Biochemist: The target is a response regulator from Falsiroseomonas, possibly just one domain of it: MQARRQSAPEVFRLDITAPPQRPARAERRPRHDEHPARTVLVVEDETLSAMAMAETLEQSGFHVSGMAGSETEALQLAAAAPPAFAVVDIKLGHGGNGLNVGRVLTQRGVTVLYASAYGPGFRQEMEDSGGRACLQKPFAVADLPGALEALEQLGRGQAPRAWPPGFHLFVD

The starting binder is a nanobody, numbered sequentially along its chain: QLQLVESGGGLVQAGGSLRLSCTASGSVLVMGWFRQGPGKEREFVAYISRTSGRRYYADSVKGRFTISRDNAKNTLYLQMNSLKSEDTAVYYCAAQLPSSVDAYVWGKGTRVTVSS

In silico complex, binder last:
């Protein structure tokens, strides 16, 4: 069985040839620096992993606004269409660093959830970047929406009722 | 353990067609087609969402290739029409495993050769 990562493919845009699915009544309109509710940018250099994250998030009522495989692309996509959330893999191929992406996105008001194999050994760096939480690898893809729902609840001033294993919230 | 078996590759004249199949030994969230041409990096070709049925294609194949799936047979298909010499590659099926976001499996690949 061959489970080797190859060079990251070029970023691809989602094909939206299927008719758009409009929500029944959209959430409140963003004012100046607000992001549309439940929009998510996925930053992950492994194409299959990014697609699995996107698939699972869409199944749970999030809208994935883009998938980026590099720091440069992530920042370009976020500038073009600012998301409410970003899921950012710390380790990006070709020397990329998800902490740099998270730092910039946090400064732009995006709520950042890191996906990290490093766990407690990298907690300080993730917190210093302004990220709100991490989901420690390995995690089941199905746990990703619950992590974002917890952050959504916190952003509304509510205590989350539940969160998945390996979810670590960063306070203050 | 999940296994992926591709079939349907072969030699075909430019402008011709081939249909590739990939059968998974179990149900998976994400399956997609990739390819690696001579001296090139492996690249994404096509994906179909299990939930929405939405189809995604690399720009180089859009309009010529059609992805589909048969969920009852755990089988992914790639219909390749209007083949060009630059489509010559080993075509791989790949799947993401539900146990971990970074766990995935590749098939052994099936060779497609497009002759002028």
């Amino acid at each position: 069985m061959q489970a080797r990562r190859q060079s990251a493919p070029e970023v691809f845009r989602l094909d939206i040839t299927a008719p758009p699915q409009r929500p029944a009544r959209a959430e409140r309109r963003p004012r100046h620096d607000e992001h549309p509710a439940r929009t998510v940018l996925v930053v992950e250099d492994e194409t299959l992993s990014a697609m699995a994250m996107a698939e699972t998030l869409e199944q749970s009522g999030f809208h994935v606004s883009g998938m980026a495989g590099s720091e440069t692309e992530a920042l370009q996509l976020a500038a073009a269409a600012p998301p409410a959330f970003a899921v950012v893999d710390i380790k990006l191929g070709h020397g990329g660093n998800g902490l740099n992406v998270g730092r910039v996105l946090t400064q732009r008001g995006v709520t950042v959830l890191y996906a990290s194999a490093y766990g407690p050994g990298f907690r300080q760096e993730m917190e210093d970047s302004g990220g709100r939480a991490c989901l420690q690898k390995p995690f089941a893809v199905a746990d990703l929406p619950g992590a974002l729902e917890a952050l959504e609840q916190l952003g509304r001033g509510q205590a989350p009722r539940a969160w998945p294993p390996g979810f670590h919230l960063f306070v203050d | 353990q999940l296994q992926l078996v591709e079939s349907g590759g072969g030699l075909v004249q430019a402008g011709g067609s081939l249909r590739l199949s990939c059968t998974a030994s179990g149900s998976v969230l994400v399956m997609g087609w990739f390819r690696q041409g001579p001296g090139k990096e492996r690249e994404f070709v096509a994906y179909i969402s299990r939930t929405s049925g939405r189809r995604y294609y690399a720009d180089s194949v859009k309009g010529r290739f059609t992805i589909s799936r048969d969920n009852a047979k755990n089988t992914l298909y790639l219909q390749m029409n209007s083949l060009k010499s630059e489509d010559t590659a080993v075509y791989y099926c790949a799947a993401q495993l539900p146990s971990s976001v970074d766990a995935y499996v590749w098939g052994k690949g099936t060779r497609v050769t497009v002759s002028s």

Where does it sit?

Structural biologist: Mainly on a target helix bearing Thr47, Leu48, Met51 and Ala52, with hydrogen bonds to the target's Ser49, Glu55 and Gln59. It also reaches the target segment from Lys137 to Val141. All structures and binding changes here are computed, with no confirmation by measurement.

Biochemist: What is the verdict on the binder mutation Tyr104His in the first round?

Structural biologist: Favourable; predicted binding goes up, making this the incumbent, our best design so far. Tyrosine rests against target Leu48. Histidine keeps that contact, adds target Glu46 and hydrogen bonds to target Ser49 as the binder shifts. Its smaller, polar ring probably suits this partly polar spot.

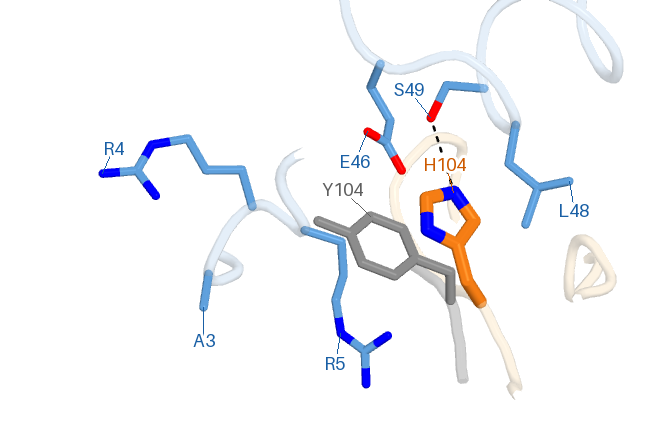
Tyr104His, with the old side chain gray, the new one orange, and target residues including Glu46, Leu48 and Ser49 blue. In every panel, a dashed line is a polar contact in that particular model; the discussion ignores those that don't recur across predictions.

Biochemist: If I introduce Leu97Ile into that incumbent, does binding go down?

Structural biologist: No, it is predicted to hold steady, so the incumbent stays. Neither isomer makes lasting contact with the target. The pose adjusts and binder Pro98 gains a backbone hydrogen bond with target Val141, without apparent benefit.

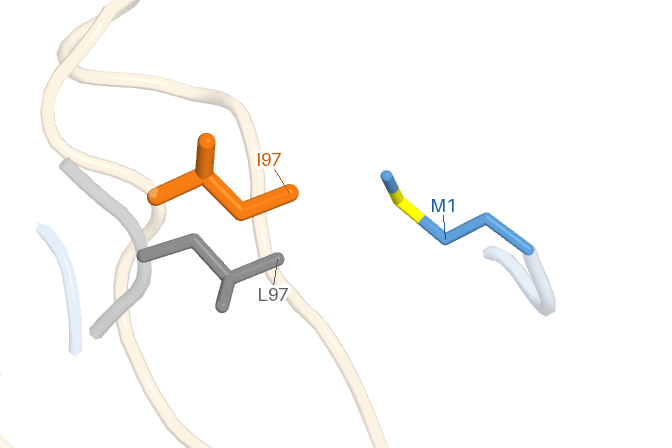
Leu97Ile, shown with target Met1.

Biochemist: Does Arg54His weaken or strengthen binding?

Structural biologist: Neither, in the prediction, and arginine is kept. It only grazes target Thr17, Ala18 and Pro19, and histidine finds no consistent partner, so there seems little to lose.

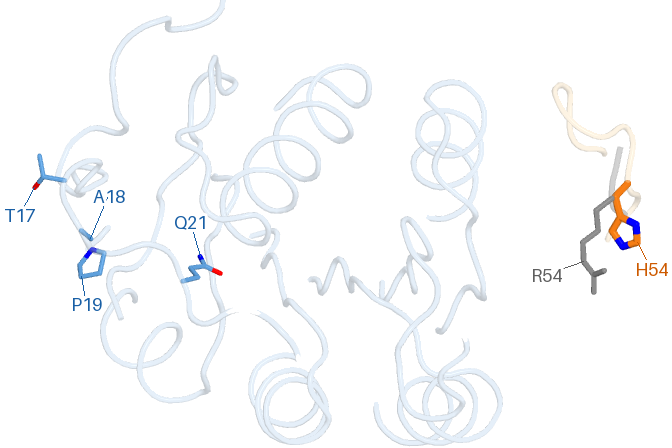
Arg54His, with target Thr17, Ala18, Pro19 and Gln21.

Biochemist: Does Arg50Pro leave the target bound more firmly than the incumbent does?

Structural biologist: No, about as firmly by prediction, so it is set aside. The backbone hydrogen bond to target Glu55 disappears, consistent with proline lacking an amide hydrogen. Proline leans on that glutamate instead, and binder Leu29 reaches target Val141, which may compensate.

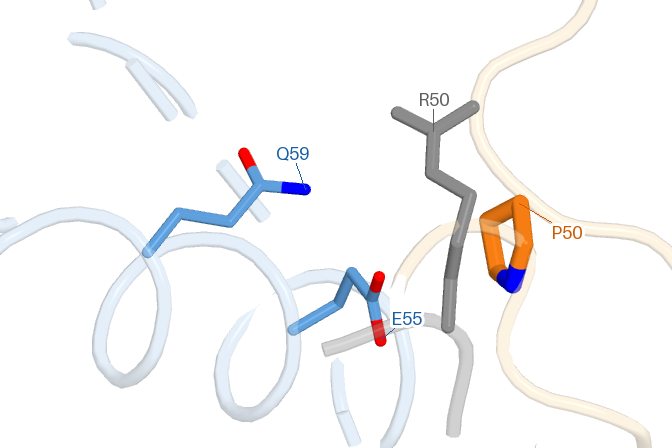
Arg50Pro, with target Glu55 and Gln59.

Biochemist: How would you judge Val30Phe?

Structural biologist: Unfavourable; computed binding goes down, and valine stays. Valine fits against target Met51, Ala52 and Glu55, whereas phenylalanine loses Met51 in a shifted pose. The ring is probably too bulky to sit so close to the helix.

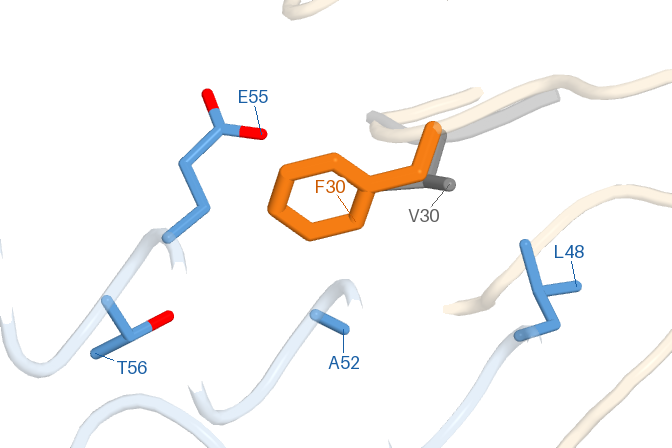
Val30Phe, with the old binder superimposed on the new pose beside target Leu48, Ala52, Glu55 and Thr56.

Biochemist: And if I introduce Leu29Ile, does binding drop?

Structural biologist: No, modelled binding is level, and the incumbent stands. Leucine touches target Glu55, while isoleucine touches target Ala52 and Val141 instead. Moving the branch point seems to trade contacts for no net gain.

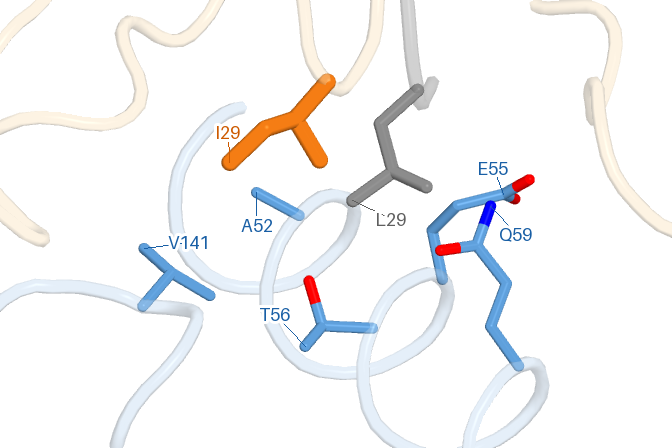
Leu29Ile, with target Ala52, Glu55, Thr56, Gln59 and Val141.

Biochemist: Does Gln96Glu strengthen binding or weaken it?

Structural biologist: It greatly weakens predicted binding and is rejected. Both side chains contact target Ala52, but the pose moves and binder Val101 loses its backbone hydrogen bond to target Ser49. Since the two are nearly the same shape, the likely cost is placing a negative charge against a nonpolar surface.

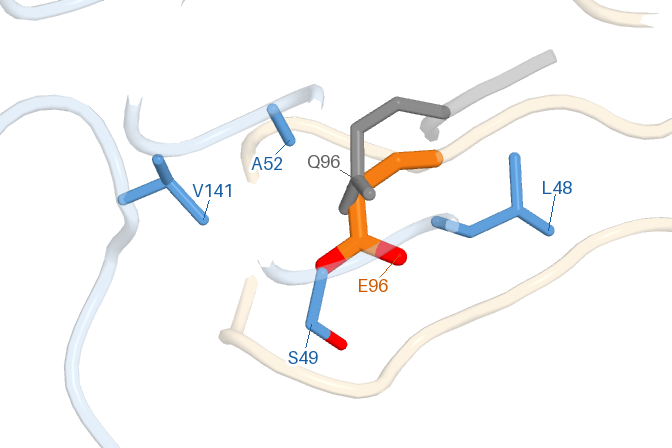
Gln96Glu, with target Leu48, Ser49, Ala52 and Val141.

Biochemist: I'm curious whether Arg50Tyr holds the target more firmly than the incumbent.

Structural biologist: No, the expected grip is similar, so arginine remains. Tyrosine preserves the hydrogen bond to target Glu55. That bond comes from the backbone, which may explain why the side chain matters little.

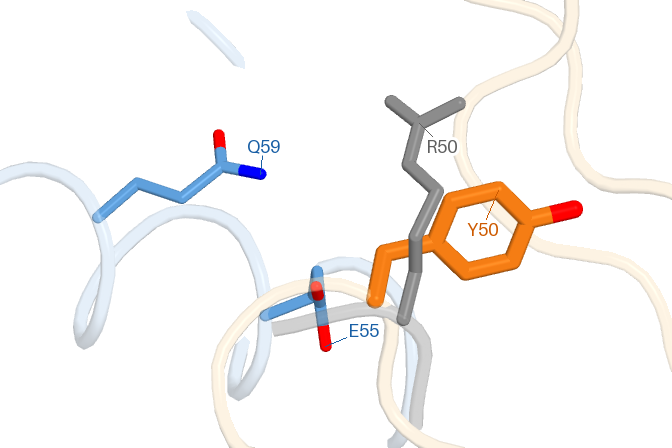
Arg50Tyr, with target Glu55 and Gln59.

Biochemist: What verdict would you give Ser100Arg?

Structural biologist: Unfavourable; predicted binding falls, and we keep serine. Serine skims target residues Pro138 to Val141. Arginine settles against Pro138, but the binder shifts and its Asp102 loses the salt bridge to target Lys137. The long, positive side chain may disturb that pairing, and extra contacts from binder Leu29 do not rescue the design.

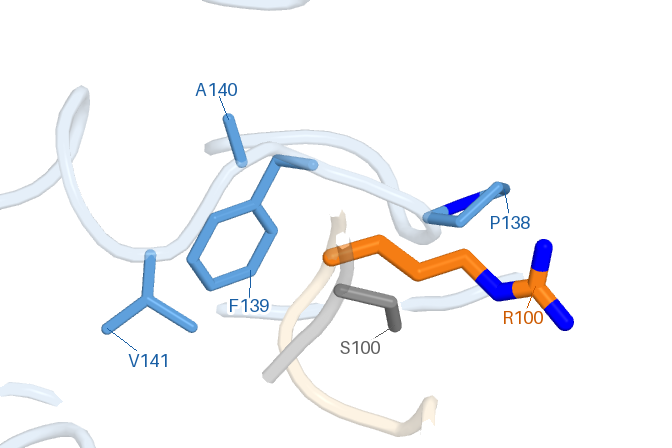
Ser100Arg, with target Pro138, Phe139, Ala140 and Val141.

Biochemist: So with Tyr47Leu, does binding go down?

Structural biologist: No, it holds in the prediction, and the incumbent is unchanged. Tyrosine contacts target Met51 and hydrogen bonds to target Glu55. Leucine keeps Met51 and adds target Leu48, but cannot make that bond. Binder Ser52 now bonds to the glutamate, perhaps covering the loss.

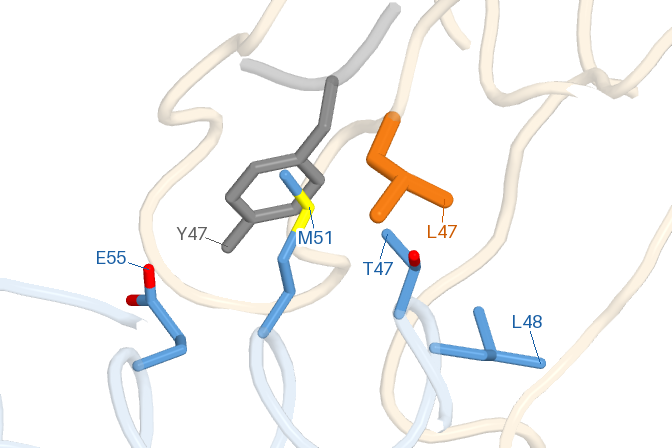
Tyr47Leu, with target Thr47, Leu48, Met51 and Glu55.

Biochemist: Does Ser100Val weaken or strengthen the interaction?

Structural biologist: Neither; computed binding is steady, so serine stays. Valine turns a glancing approach into packing against target Pro138 and Phe139. However, binder Val101 loses its contact with target Met53 and its backbone bond to target Ser49, so gains and losses may cancel.

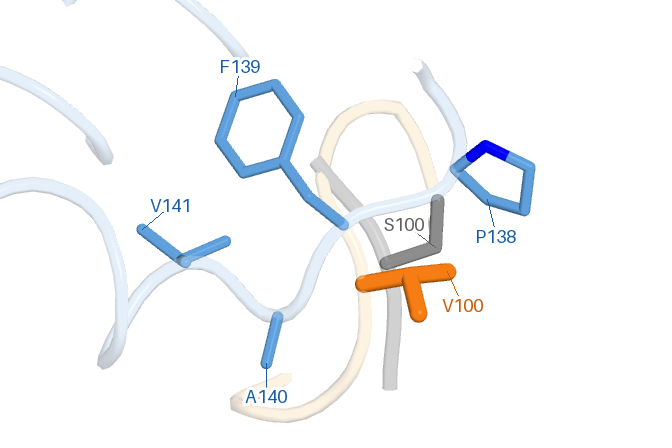
Ser100Val, with target Pro138, Phe139, Ala140 and Val141.

Biochemist: Is the target held more firmly with Ala103Ser?

Structural biologist: No, just as firmly as modelled, and the mutation is dropped. Neither residue engages the target consistently, so the added hydroxyl has no evident partner there.

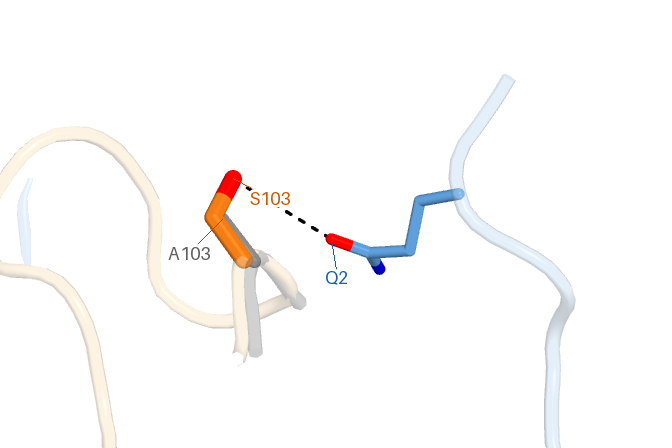
Ala103Ser, shown with target Gln2.

Biochemist: What is your verdict on Ser99Met?

Structural biologist: Neutral; predicted binding is flat, and the incumbent stands. Both residues merely brush target Phe139 and Ala140. The longer, greasier side chain finds no additional packing.

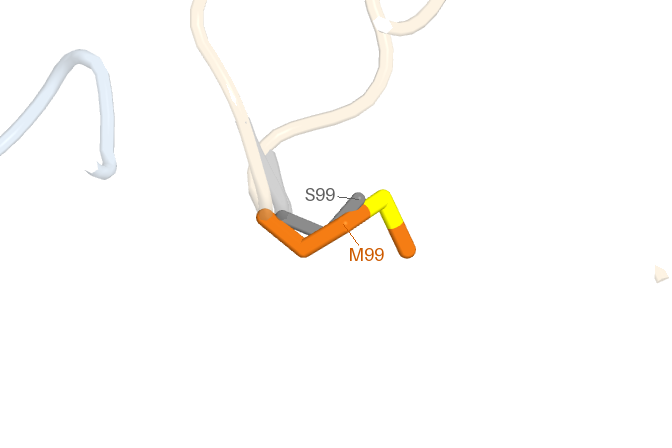
Ser99Met, with no target residue near enough to be drawn.

Biochemist: If I introduce Thr51Ser, does binding fall?

Structural biologist: No, it is expected to hold, though threonine is retained. Removing the methyl group loses packing against target Glu58 and Gln59, but both backbone and side chain still hydrogen bond to target Glu55. Those bonds look more important than the methyl.

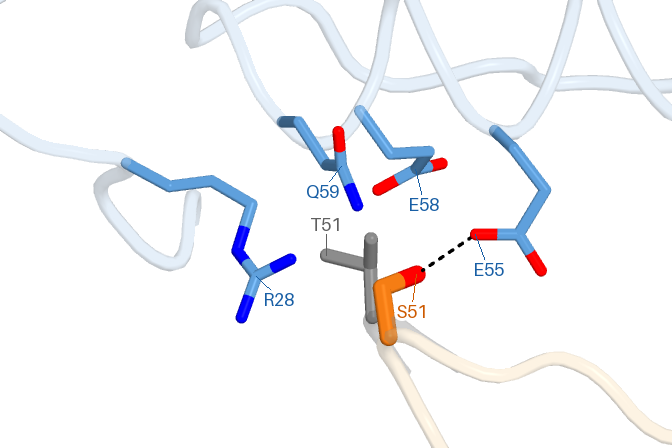
Thr51Ser, with target Arg28, Glu55, Glu58 and Gln59.

Biochemist: Does Gln96Val weaken or strengthen binding?

Structural biologist: It strengthens predicted binding and joins His104 in the new incumbent. Glutamine contacts only target Ala52, while valine also meets target Leu48, as does binder Ala94 in the adjusted pose. A compact hydrophobic group plausibly suits this patch better than an amide or a charge. The gain comes even though binder Val101 loses its contact with target Lys137 and its backbone bond with target Phe139.

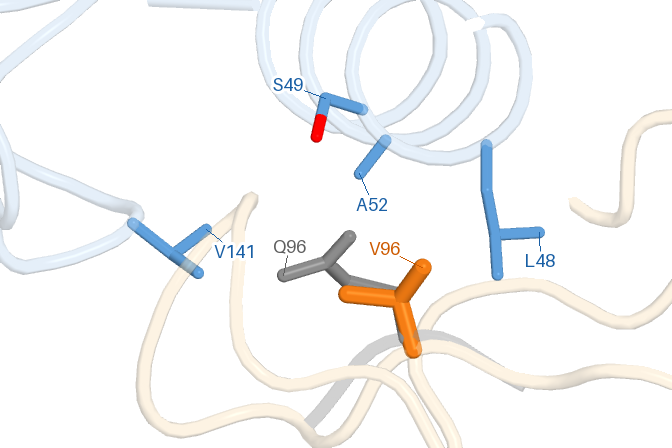
Gln96Val, with target Leu48, Ser49, Ala52 and Val141.

Biochemist: Does His104Phe leave the target bound more firmly than this incumbent does?

Structural biologist: No, far less firmly by prediction, so histidine stays. Phenylalanine still lies against target Glu46 and Leu48, and adds target Arg4, but loses the hydrogen bond to target Ser49. Tyrosine lacks that bond too, suggesting that histidine's advantage comes from a well-placed ring nitrogen.

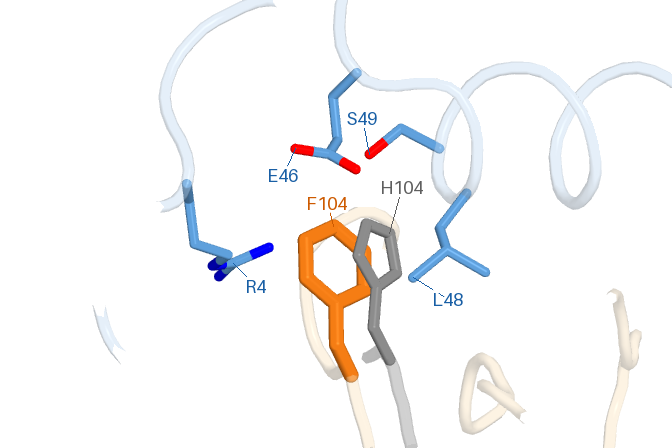
His104Phe, with target Arg4, Glu46, Leu48 and Ser49.

Biochemist: How would you rate Met31Leu?

Structural biologist: Neutral; computed binding is flat, and methionine remains. It only grazes target Met51, and leucine makes no stable contact. Binder Val30 loses its contact with target Glu55 at no evident cost.

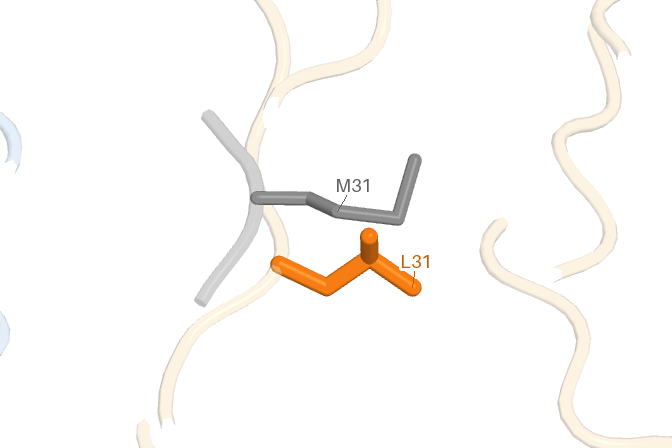
Met31Leu, with no target residue close enough to appear.

Biochemist: And if I introduce Leu29Phe, does binding go down?

Structural biologist: No, predicted binding goes up, and the mutation is kept. In the incumbent, leucine touches target Ala52, Glu55 and Val141. Phenylalanine retains those and extends to target Thr56 and Gln59, apparently covering surface that neither leucine nor isoleucine spans. The shifted pose may help too: binder Pro98 and Val101 gain backbone bonds with target Val141 and Phe139, respectively, although binder Arg54 loses a salt bridge to target Glu58.

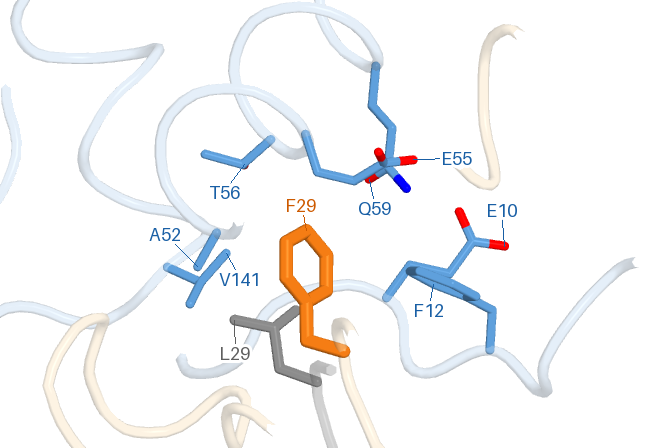
Leu29Phe, with target residues including Ala52, Glu55, Thr56, Gln59 and Val141.

Biochemist: Which design is best overall?

Structural biologist: The one combining Tyr104His, Gln96Val and Leu29Phe. It is predicted to bind far better than the starting nanobody, and its interface is modelled with confidence. Its sequence is: QLQLVESGGGLVQAGGSLRLSCTASGSVFVMGWFRQGPGKEREFVAYISRTSGRRYYADSVKGRFTISRDNAKNTLYLQMNSLKSEDTAVYYCAAVLPSSVDAHVWGKGTRVTVSS

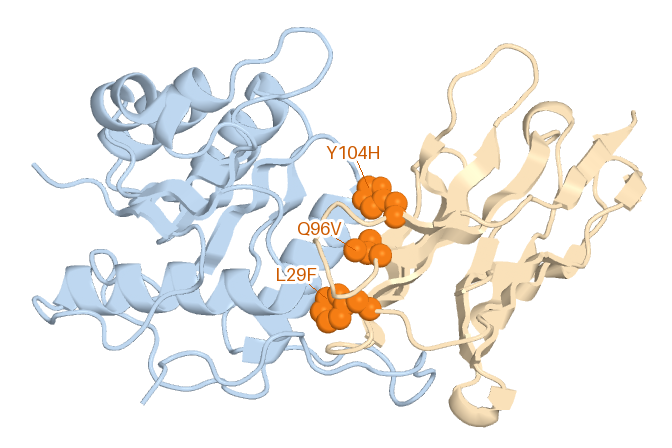
The whole final complex, with the target pale blue, the binder pale orange, and binder Phe29, Val96 and His104 as orange spheres.

Biochemist: What does this target want from a binder?

Structural biologist: The predictions favour hydrophobic side chains sized to fit along its helix. That means a broad ring at binder position 29, and compact valines at positions 30 and 96 that together cover target Leu48, Met51 and Ala52. Binder Phe34, Phe44 and Trp106 add to that packing, though no round tests them.

They also favour specific polar partners. Binder His104 bonds to target Ser49, while binder Tyr47, Ser49, Thr51 and the Arg50 backbone bond to target Glu55, a network that tolerates some substitution. Binder Val101 lies against target Phe139 and Val141, and binder Asp102 pairs with target Lys137. Both look worth preserving, although neither is mutated here.

On the binder, the predictions argue against a bulky ring at position 30, a negative charge at 96, arginine at 100, and a ring at 104 that misses the hydrogen bond. The substitutions tried at its peripheral positions 31, 54, 97, 99 and 103 make little predicted difference.